Substitutions in a nanobody against Clostridium sigma-70

The target is RNA polymerase subunit sigma-70 from Clostridium: MDKRILEQYIDACAQVKETKAELEKIRRAKKRQEQDVVKGSSHDFPYTMQTYRIEGLAYASMQEPGAEDRLEEVLKERLRNAARIKQDVEVWINTIPVRMQRIIRYRIFEGMTWEQVAIRMGRGATEISMKKEYSRFMG

The starting nanobody, numbered sequentially along its chain: EVQLVESGGGLVQPGRSLTLSCAASGFTVSGYIMGWYRQAPGKQRELVAAILGSVTVYADSVKGRFTISRDNAKNSIYLQMNSLRPEDTALYYCAAHDLDTLTNYWGQGTQVTVSS

Backbone model:
């Protein structure tokens, strides 16, 4: 049960990243529409249906009023959730064997490859043996 | 090399204000979840505030009193702490979280003591 908190944390962080990416898509679309209006302030701007269709597509991609605000609220909730789970992971990690604490911190929190973890653990550790220990522990 | 350096802690009376600063090097703060955490003696470290892009979140106990902000030009984040209470007494940590690698970086902390 308690080791599942690490998987929940990884998933919560992925969810934050995905939500941020979607919010950035909406903001880029708004910025493109603003830039197109500025570019079209010349005498050739653009009573044309082609220009209107381009603006219409940008507007259509943001069809629902308040979509940015709602997605910001979702991102706030997901960020708070990830931060809460992070606190629980820190509590949990202090309850497991010290060797496994080191392996998880190197691999997951410091972003080391399994080869790098093996080098840090020393004493004949290999990429394969580190993967095996981790997999055996995490089930 | 990633480094987070906190400053601005101190001893203040209840009801007063402090501003904490965190200068970052080795990465760009705008690309990370940046946050403030605090740990009182005998308690677990808890989130105070976090910022990602334009989005901010706050612990319920500090909402309305504390404000997190980011200055991209100075590669820094700040925590404006108003209406300080004795229960805000803690060691305050700056933290950075890389969503791509899940790597976490922590500063050494700056002490805030609120005492009458």
């Amino acid at each position: 049960m308690d080791k599942r908190i690490l998987e929940q944390y990884i998933d919560a962080c992925a969810q934050v990243k995905e939500t941020k990416a979607e919010l950035e898509k909406i903001r880029r679309a708004k910025k493109r529409q603003e830039q197109d209006v500025v570019k079209g302030s010349s005498h050739d701007f653009p009573y044309t249906m082609q220009t209107y269709r381009i603006e219409g597509l940008a507007y259509a991609s943001m069809q629902e009023p308040g979509a940015e605000d709602r997605l910001e609220e979702v991102l706030k909730e997901r960020l708070r959730n990830a931060a809460r789970i992070k606190q629980d992971v820190e509590v949990w990690i202090n309850t497991i064997p010290v060797r496994m604490q080191r392996i998880i911190r190197y691999r997951i929190f410091e972003g080391m490859t399994w080869e790098q973890v093996a080098i840090r653990m020393g004493r004949g550790a290999t990429e394969i043996s580190m993967k095996k220990e981790y997999s055996r522990f995490m089930g | 090399e990633v480094q987070l350096v906190e400053s601005g802690g101190g001893l203040v009376q209840p009801g007063r204000s402090l501003t904490l600063s965190c200068a970052a090097s080795g990465f760009t703060v705008s690309g990370y979840i940046m946050g403030w955490y605090r740990q009182a003696p005998g308690k677990q470290r808890e989130l105070v505030a976090a910022i990602l892009g334009s989005v901010t979140v706050y612990a319920d106990s500090v909402k309305g009193r504390f404000t997190i902000s980011r200055d991209n030009a100075k590669n820094s984040i700040y925590l404006q702490m108003n209406s300080l209470r004795p229960e805000d007494t803690a060691l305050y940590y700056c933290a950075a979280h890389d969503l791509d690698t899940l790597t976490n970086y922590w500063g050494q902390g700056t002490q805030v003591t609120v005492s009458s």

All structures and outcomes here are computed predictions, and none has been confirmed by experiment.

The first candidate changes threonine 103 to valine in CDR3, where the threonine rests against the target's Glu110. This is predicted to improve binding, and the candidate becomes the parent for further substitutions. Val103 keeps that contact and adds target Phe109, whose ring probably suits a methyl better than a hydroxyl.

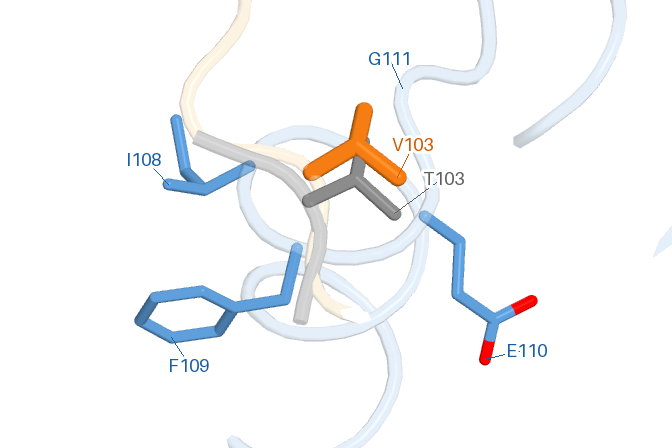
Threonine 103 (gray) to valine (orange), with target Ile108, Phe109, Glu110 and Gly111 in blue. Dashes in these pictures mark polar contacts in a single prediction; a bond that most other predictions lack is treated as absent in the text.

Next come threonine 56 to proline in CDR2, with aspartate 100 to asparagine and asparagine 104 to glutamine in CDR3. The nanobody's Thr56 grazes target Lys76, Asp100 forms a salt bridge with target Lys17, and Asn104 shares a backbone hydrogen bond with target Phe109. The combination ranks worse. Gln104 gains a hydrogen bond to target Lys86, but Asn100 reduces the salt bridge to a hydrogen bond. No single substitution can be blamed.

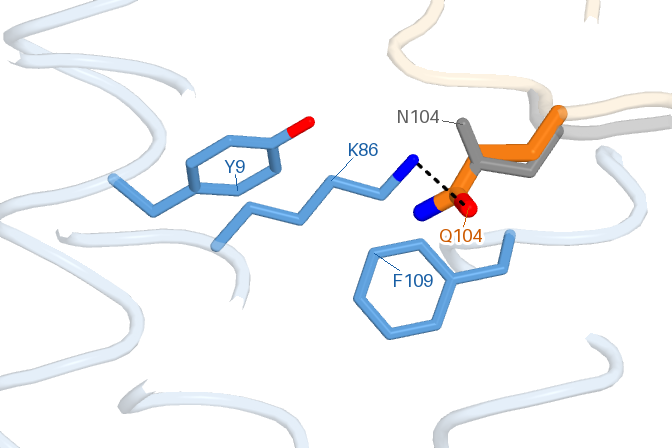
Asparagine 104 to glutamine, with target Tyr9, Lys86 and Phe109.

Threonine 101 to glutamate alters a CDR3 residue that only brushes target Ile108. It is predicted to destabilize the complex severely. The nanobody can no longer be placed reliably, so there are no contacts to explain why.

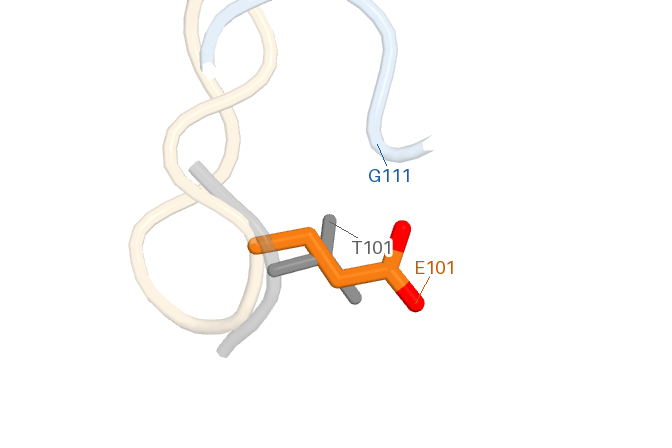
Threonine 101 to glutamate, near target Gly111.

In CDR2, leucine 52 to isoleucine reshapes a side chain lying against target Lys20. This candidate comes out far behind in the prediction. Ile52 adds target Leu75, while the nanobody's Ser54 loses its hydrogen bond to target Glu72. That loss may contribute, but hardly explains so large a drop.

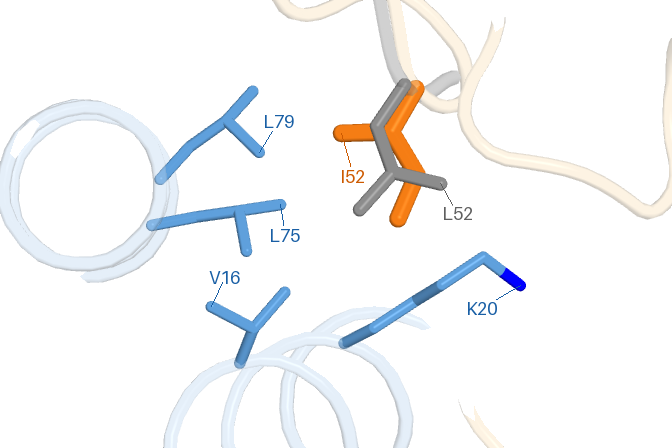
Leucine 52 to isoleucine, with target Val16, Lys20, Leu75 and Leu79.

Leucine 52 to isoleucine returns alongside valine 103 to threonine and asparagine 104 to aspartate. In the parent, Leu52 touches target Lys20, Val103 touches target Phe109 and Glu110, and Asn104 bonds to the Phe109 backbone. The trio ranks better and is carried forward. Ile52 now nestles among target Val16, Lys20, Leu75 and Leu79, and Asp104 adds a salt bridge to target Lys86, despite the target's nearby Glu90. Thr103 gives up Phe109, and the nanobody's His97 leaves target Tyr9. The new charge pair plausibly helps, though its share is not isolated.

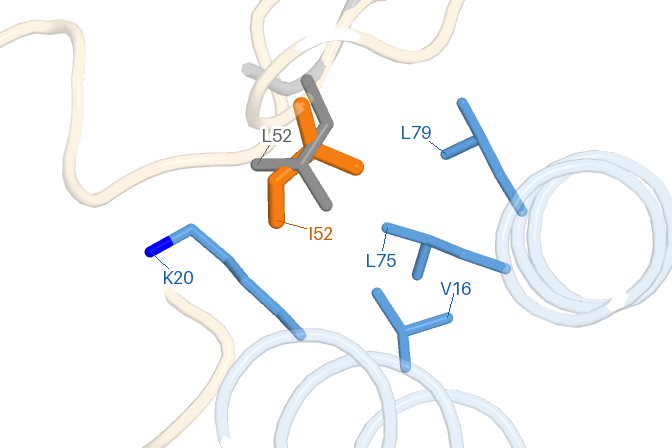
Leucine 52 to isoleucine in the combined candidate, with target Val16, Lys20, Leu75 and Leu79.

Serine 54 to glycine removes a CDR2 side chain that hydrogen-bonds to target Arg27 and Glu72. The change is computed to be favorable and enters the parent. Gly54 makes no lasting contact, but the backbone of neighboring Gly53 now bonds to Arg27. Glycine's flexibility may let the loop settle more comfortably.

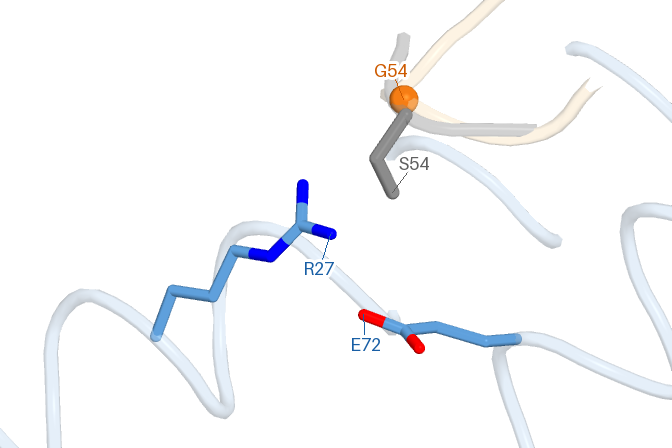
Serine 54 to glycine, with target Arg27 and Glu72.

Aspartate 104 to threonine replaces the residue that pairs with target Lys86 and bonds to the backbone of target Phe109. It is predicted to impair binding greatly. Thr104 only skims these partners, and losing both the salt bridge and the backbone bond is the likely cost.

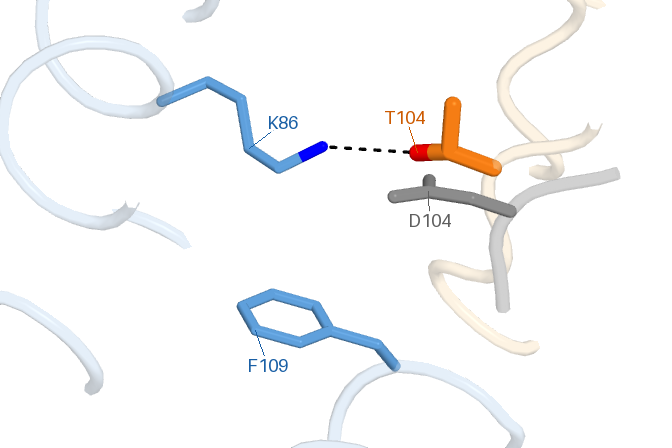
Aspartate 104 to threonine, with target Lys86 and Phe109.

Aspartate 100 to serine changes another CDR3 acid, which lies along target Lys17 and pairs with its charge. The candidate ranks about level, and the parent stays. Ser100 hydrogen-bonds to the same lysine, and the backbone of nanobody Ser30 picks up target Lys20, perhaps compensating for the missing salt bridge.

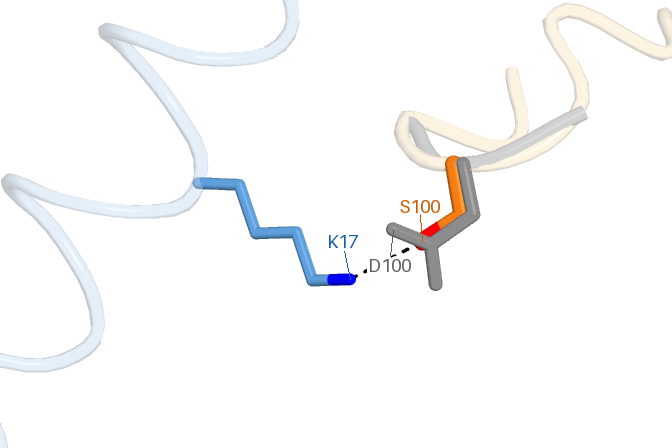
Aspartate 100 to serine, with target Lys17.

At the end of CDR2, valine 57 to proline replaces a side chain seated on target Leu79 and Arg80. The result ranks far worse. The nanobody shifts, leaving Pro57 just brushing target Ala83, while its own Ile33 and Ala50 come off Leu79. Proline's constrained backbone and missing amide hydrogen may distort this strand.

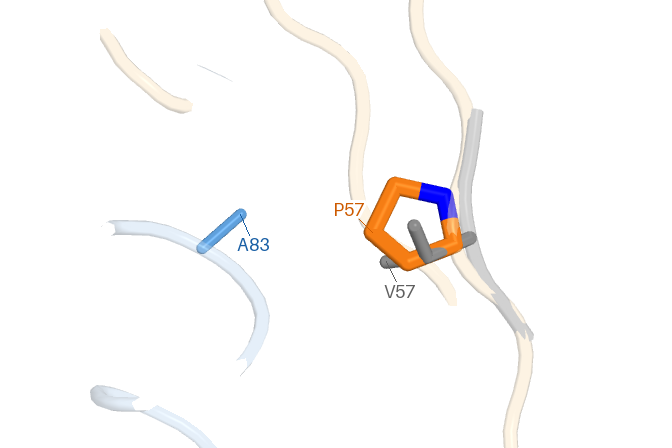
Valine 57 to proline near target Ala83, with the parent laid onto the candidate's pose.

Threonine 56 to glutamine lengthens a CDR2 residue at the fringe of target Lys76 and Leu79. Predicted binding is essentially unchanged, and the substitution is not kept. Gln56 merely grazes Lys76, suggesting that this side chain contributes little.

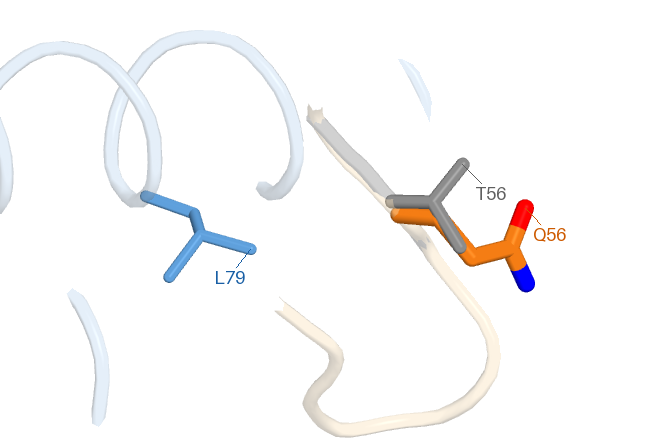
Threonine 56 to glutamine, with target Leu79.

Another candidate combines glycine 53 to isoleucine, leucine 99 to methionine and aspartate 104 to proline. Gly53 bonds to target Arg27, Leu99 in CDR3 covers target Cys13, Val16 and Lys17, and Asp104 holds target Lys86 and Phe109. The set is computed to be strongly unfavorable, and no dependable arrangement of the complex emerges. Proline cannot keep the salt bridge and isoleucine may crowd CDR2, but the effects cannot be separated.

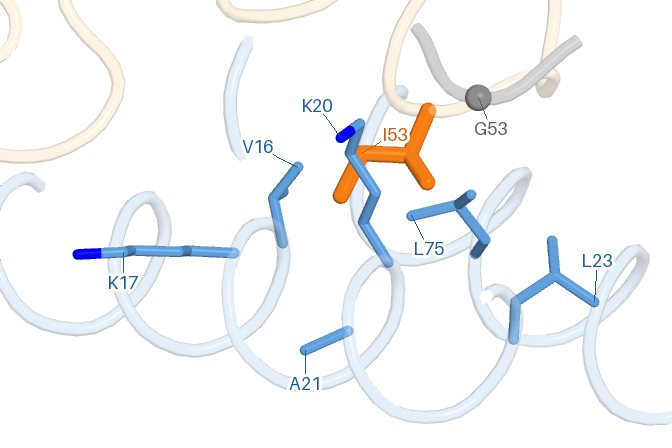
Glycine 53 to isoleucine, laid onto the parent's pose, with target Val16, Lys17, Lys20, Ala21, Leu23 and Leu75.

Threonine 56 to tyrosine, valine 57 to threonine and leucine 99 to isoleucine also arrive together. Thr56 skirts target Lys76 and Leu79, Val57 meets target Leu79 and Arg80, and Leu99 sits on target Cys13, Val16 and Lys17. The candidate comes out behind in the prediction. Tyr56 stays peripheral and Ile99 keeps leucine's partners, whereas Thr57 loses Arg80. A hydroxyl in that hydrophobic contact is one possible cause, untested alone.

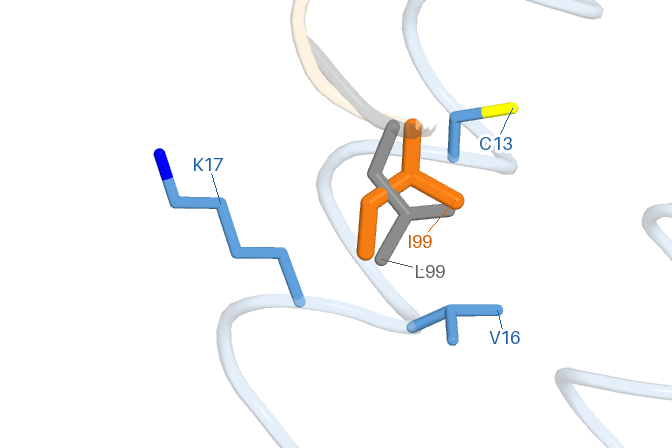
Leucine 99 to isoleucine, with target Cys13, Val16 and Lys17.

Leucine 99 to tryptophan puts a large ring where leucine meets Cys13, Val16 and Lys17 on the target helix. It is predicted to destabilize the complex markedly. Trp99 retains only Val16, which the nanobody's Ile33 and Ile52 both lose. The ring probably props the surfaces apart.

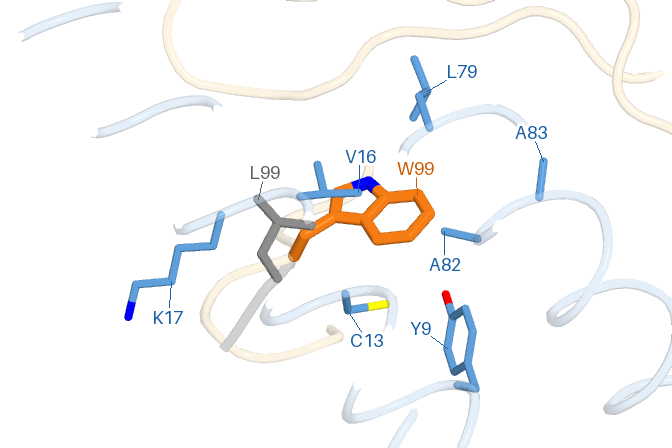
Leucine 99 to tryptophan, with target residues including Cys13, Val16, Lys17 and Leu79.

Isoleucine 52 to tryptophan enlarges the CDR2 residue between target Val16, Lys20 and Leu79. This ranks far worse. Trp52 touches target Lys20, Leu23, Glu24 and Leu75 but leaves Val16 and Leu79, which also lose nanobody Ile33 and Ala50, respectively. The new contacts apparently cannot replace that central packing.

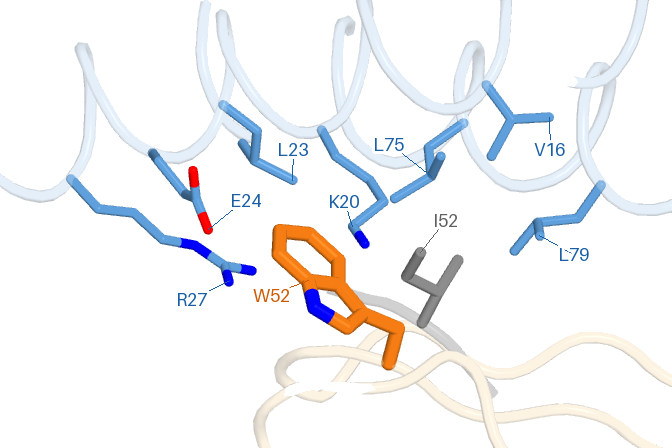
Isoleucine 52 to tryptophan, with target Val16, Lys20, Leu23, Glu24, Arg27, Leu75 and Leu79.

Isoleucine 52 to alanine shrinks the same side chain amid target Val16, Lys20 and Leu79. It is predicted to impair binding. Ala52 reaches only Leu79, presumably leaving the space between the helices underfilled.

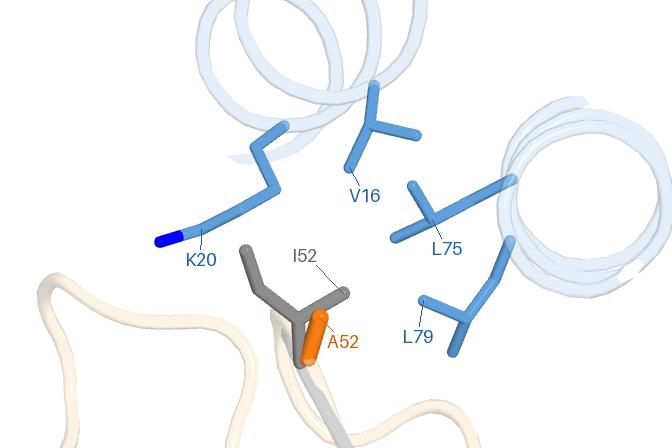
Isoleucine 52 to alanine, with target Val16, Lys20, Leu75 and Leu79.

Back in CDR3, aspartate 104 to serine puts a small polar residue where the acid pairs with target Lys86 and bonds through its backbone to target Phe109. The substitution is computed to be highly unfavorable. Ser104 keeps the backbone bond and loses only the salt bridge, which points to the charge pair as the main contribution of this side chain.

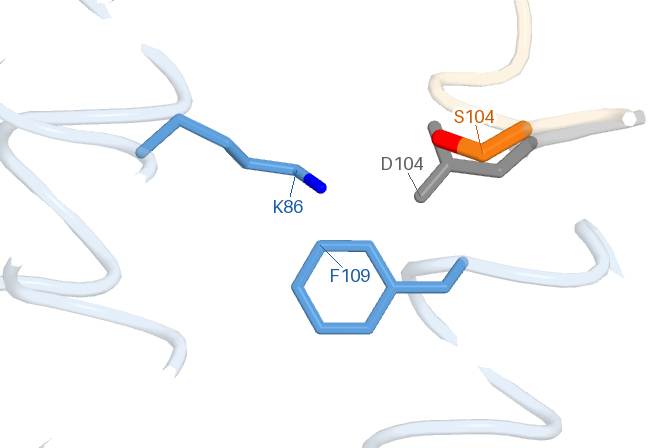
Aspartate 104 to serine, with target Lys86 and Phe109.

Isoleucine 33 to phenylalanine in CDR1 is joined by isoleucine 52 to leucine and threonine 56 to isoleucine. Both parental isoleucines touch target Val16 and Leu79, Ile52 also meets target Lys20, and Thr56 is marginal. The prediction puts this candidate far behind. Phe33 extends to target Ala82 and Ala83, neither it nor Leu52 holds Val16, and Ile56 has no steady partner. Nanobody Gly53 also loses target Arg27. Disturbed central packing seems likely, though no one substitution is singled out.

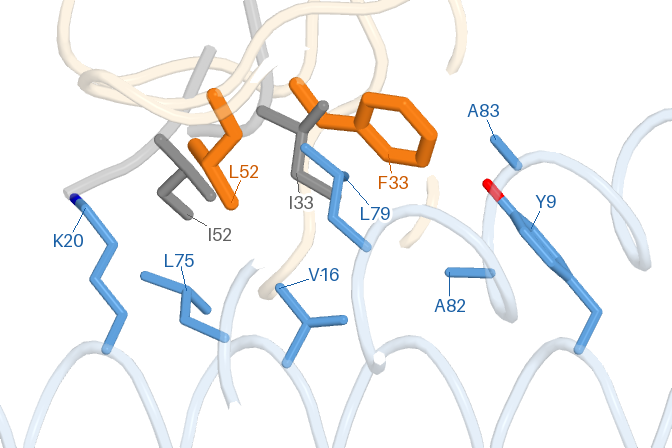
Isoleucine 52 to leucine and isoleucine 33 to phenylalanine, with target residues including Val16, Lys20, Leu79, Ala82 and Ala83.

Aspartate 104 to isoleucine brings a hydrophobic side chain to the position that engages target Lys86 and the backbone of target Phe109. This candidate ranks far worse. Ile104 preserves the backbone bond and leans against Phe109, but the salt bridge is gone and nanobody Leu102 slips off target Tyr9. The added nonpolar contact seems a poor exchange for the charge.

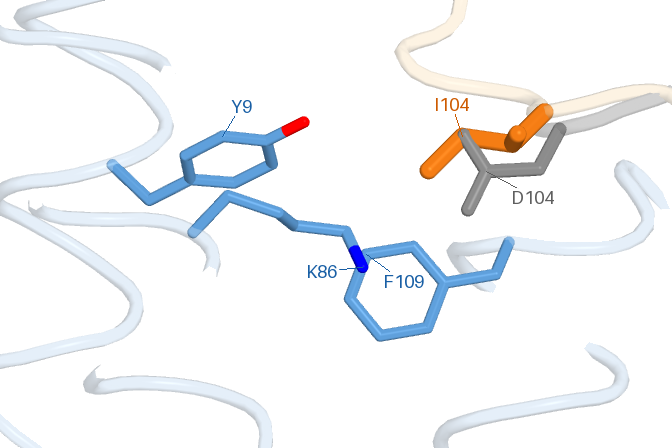
Aspartate 104 to isoleucine, with target Tyr9, Lys86 and Phe109.

The best design carries leucine 52 to isoleucine, serine 54 to glycine and asparagine 104 to aspartate. It ranks far better than the starting nanobody, and its interface is predicted with confidence. Its sequence is: EVQLVESGGGLVQPGRSLTLSCAASGFTVSGYIMGWYRQAPGKQRELVAAIIGGVTVYADSVKGRFTISRDNAKNSIYLQMNSLRPEDTALYYCAAHDLDTLTDYWGQGTQVTVSS

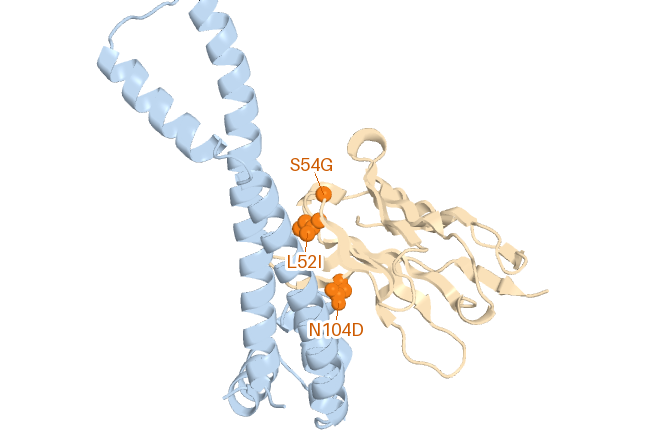
The final complex, with the target in pale blue, the nanobody in pale orange and the side chains that differ from the start as orange spheres.

Against this target, the predictions favor a compact aliphatic surface across two helices, with nanobody Ile33, Ala50, Ile52, Val57 and Leu99 gathered around target Val16 and Leu79. Medium-sized side chains suit positions 52 and 99: tryptophan at either ranks far worse, and alanine at 52 appears too small. Isoleucine at 52 depends on context, since it comes out ahead of leucine only with the accompanying CDR3 substitutions. In CDR2, glycine is favored over serine at 54, with the Gly53 backbone bonding to target Arg27.

In CDR3, the clearest predicted preference is for aspartate at 104, paired with target Lys86 and backbone-bonded to target Phe109. Threonine, serine and isoleucine there all fall far behind. The salt bridge from Asp100 to target Lys17 looks more dispensable, as serine does about as well, and peripheral position 56 accepts glutamine. The predictions argue against proline at 57, glutamate at 101, bulky rings in the central patch and removing the charge at 104.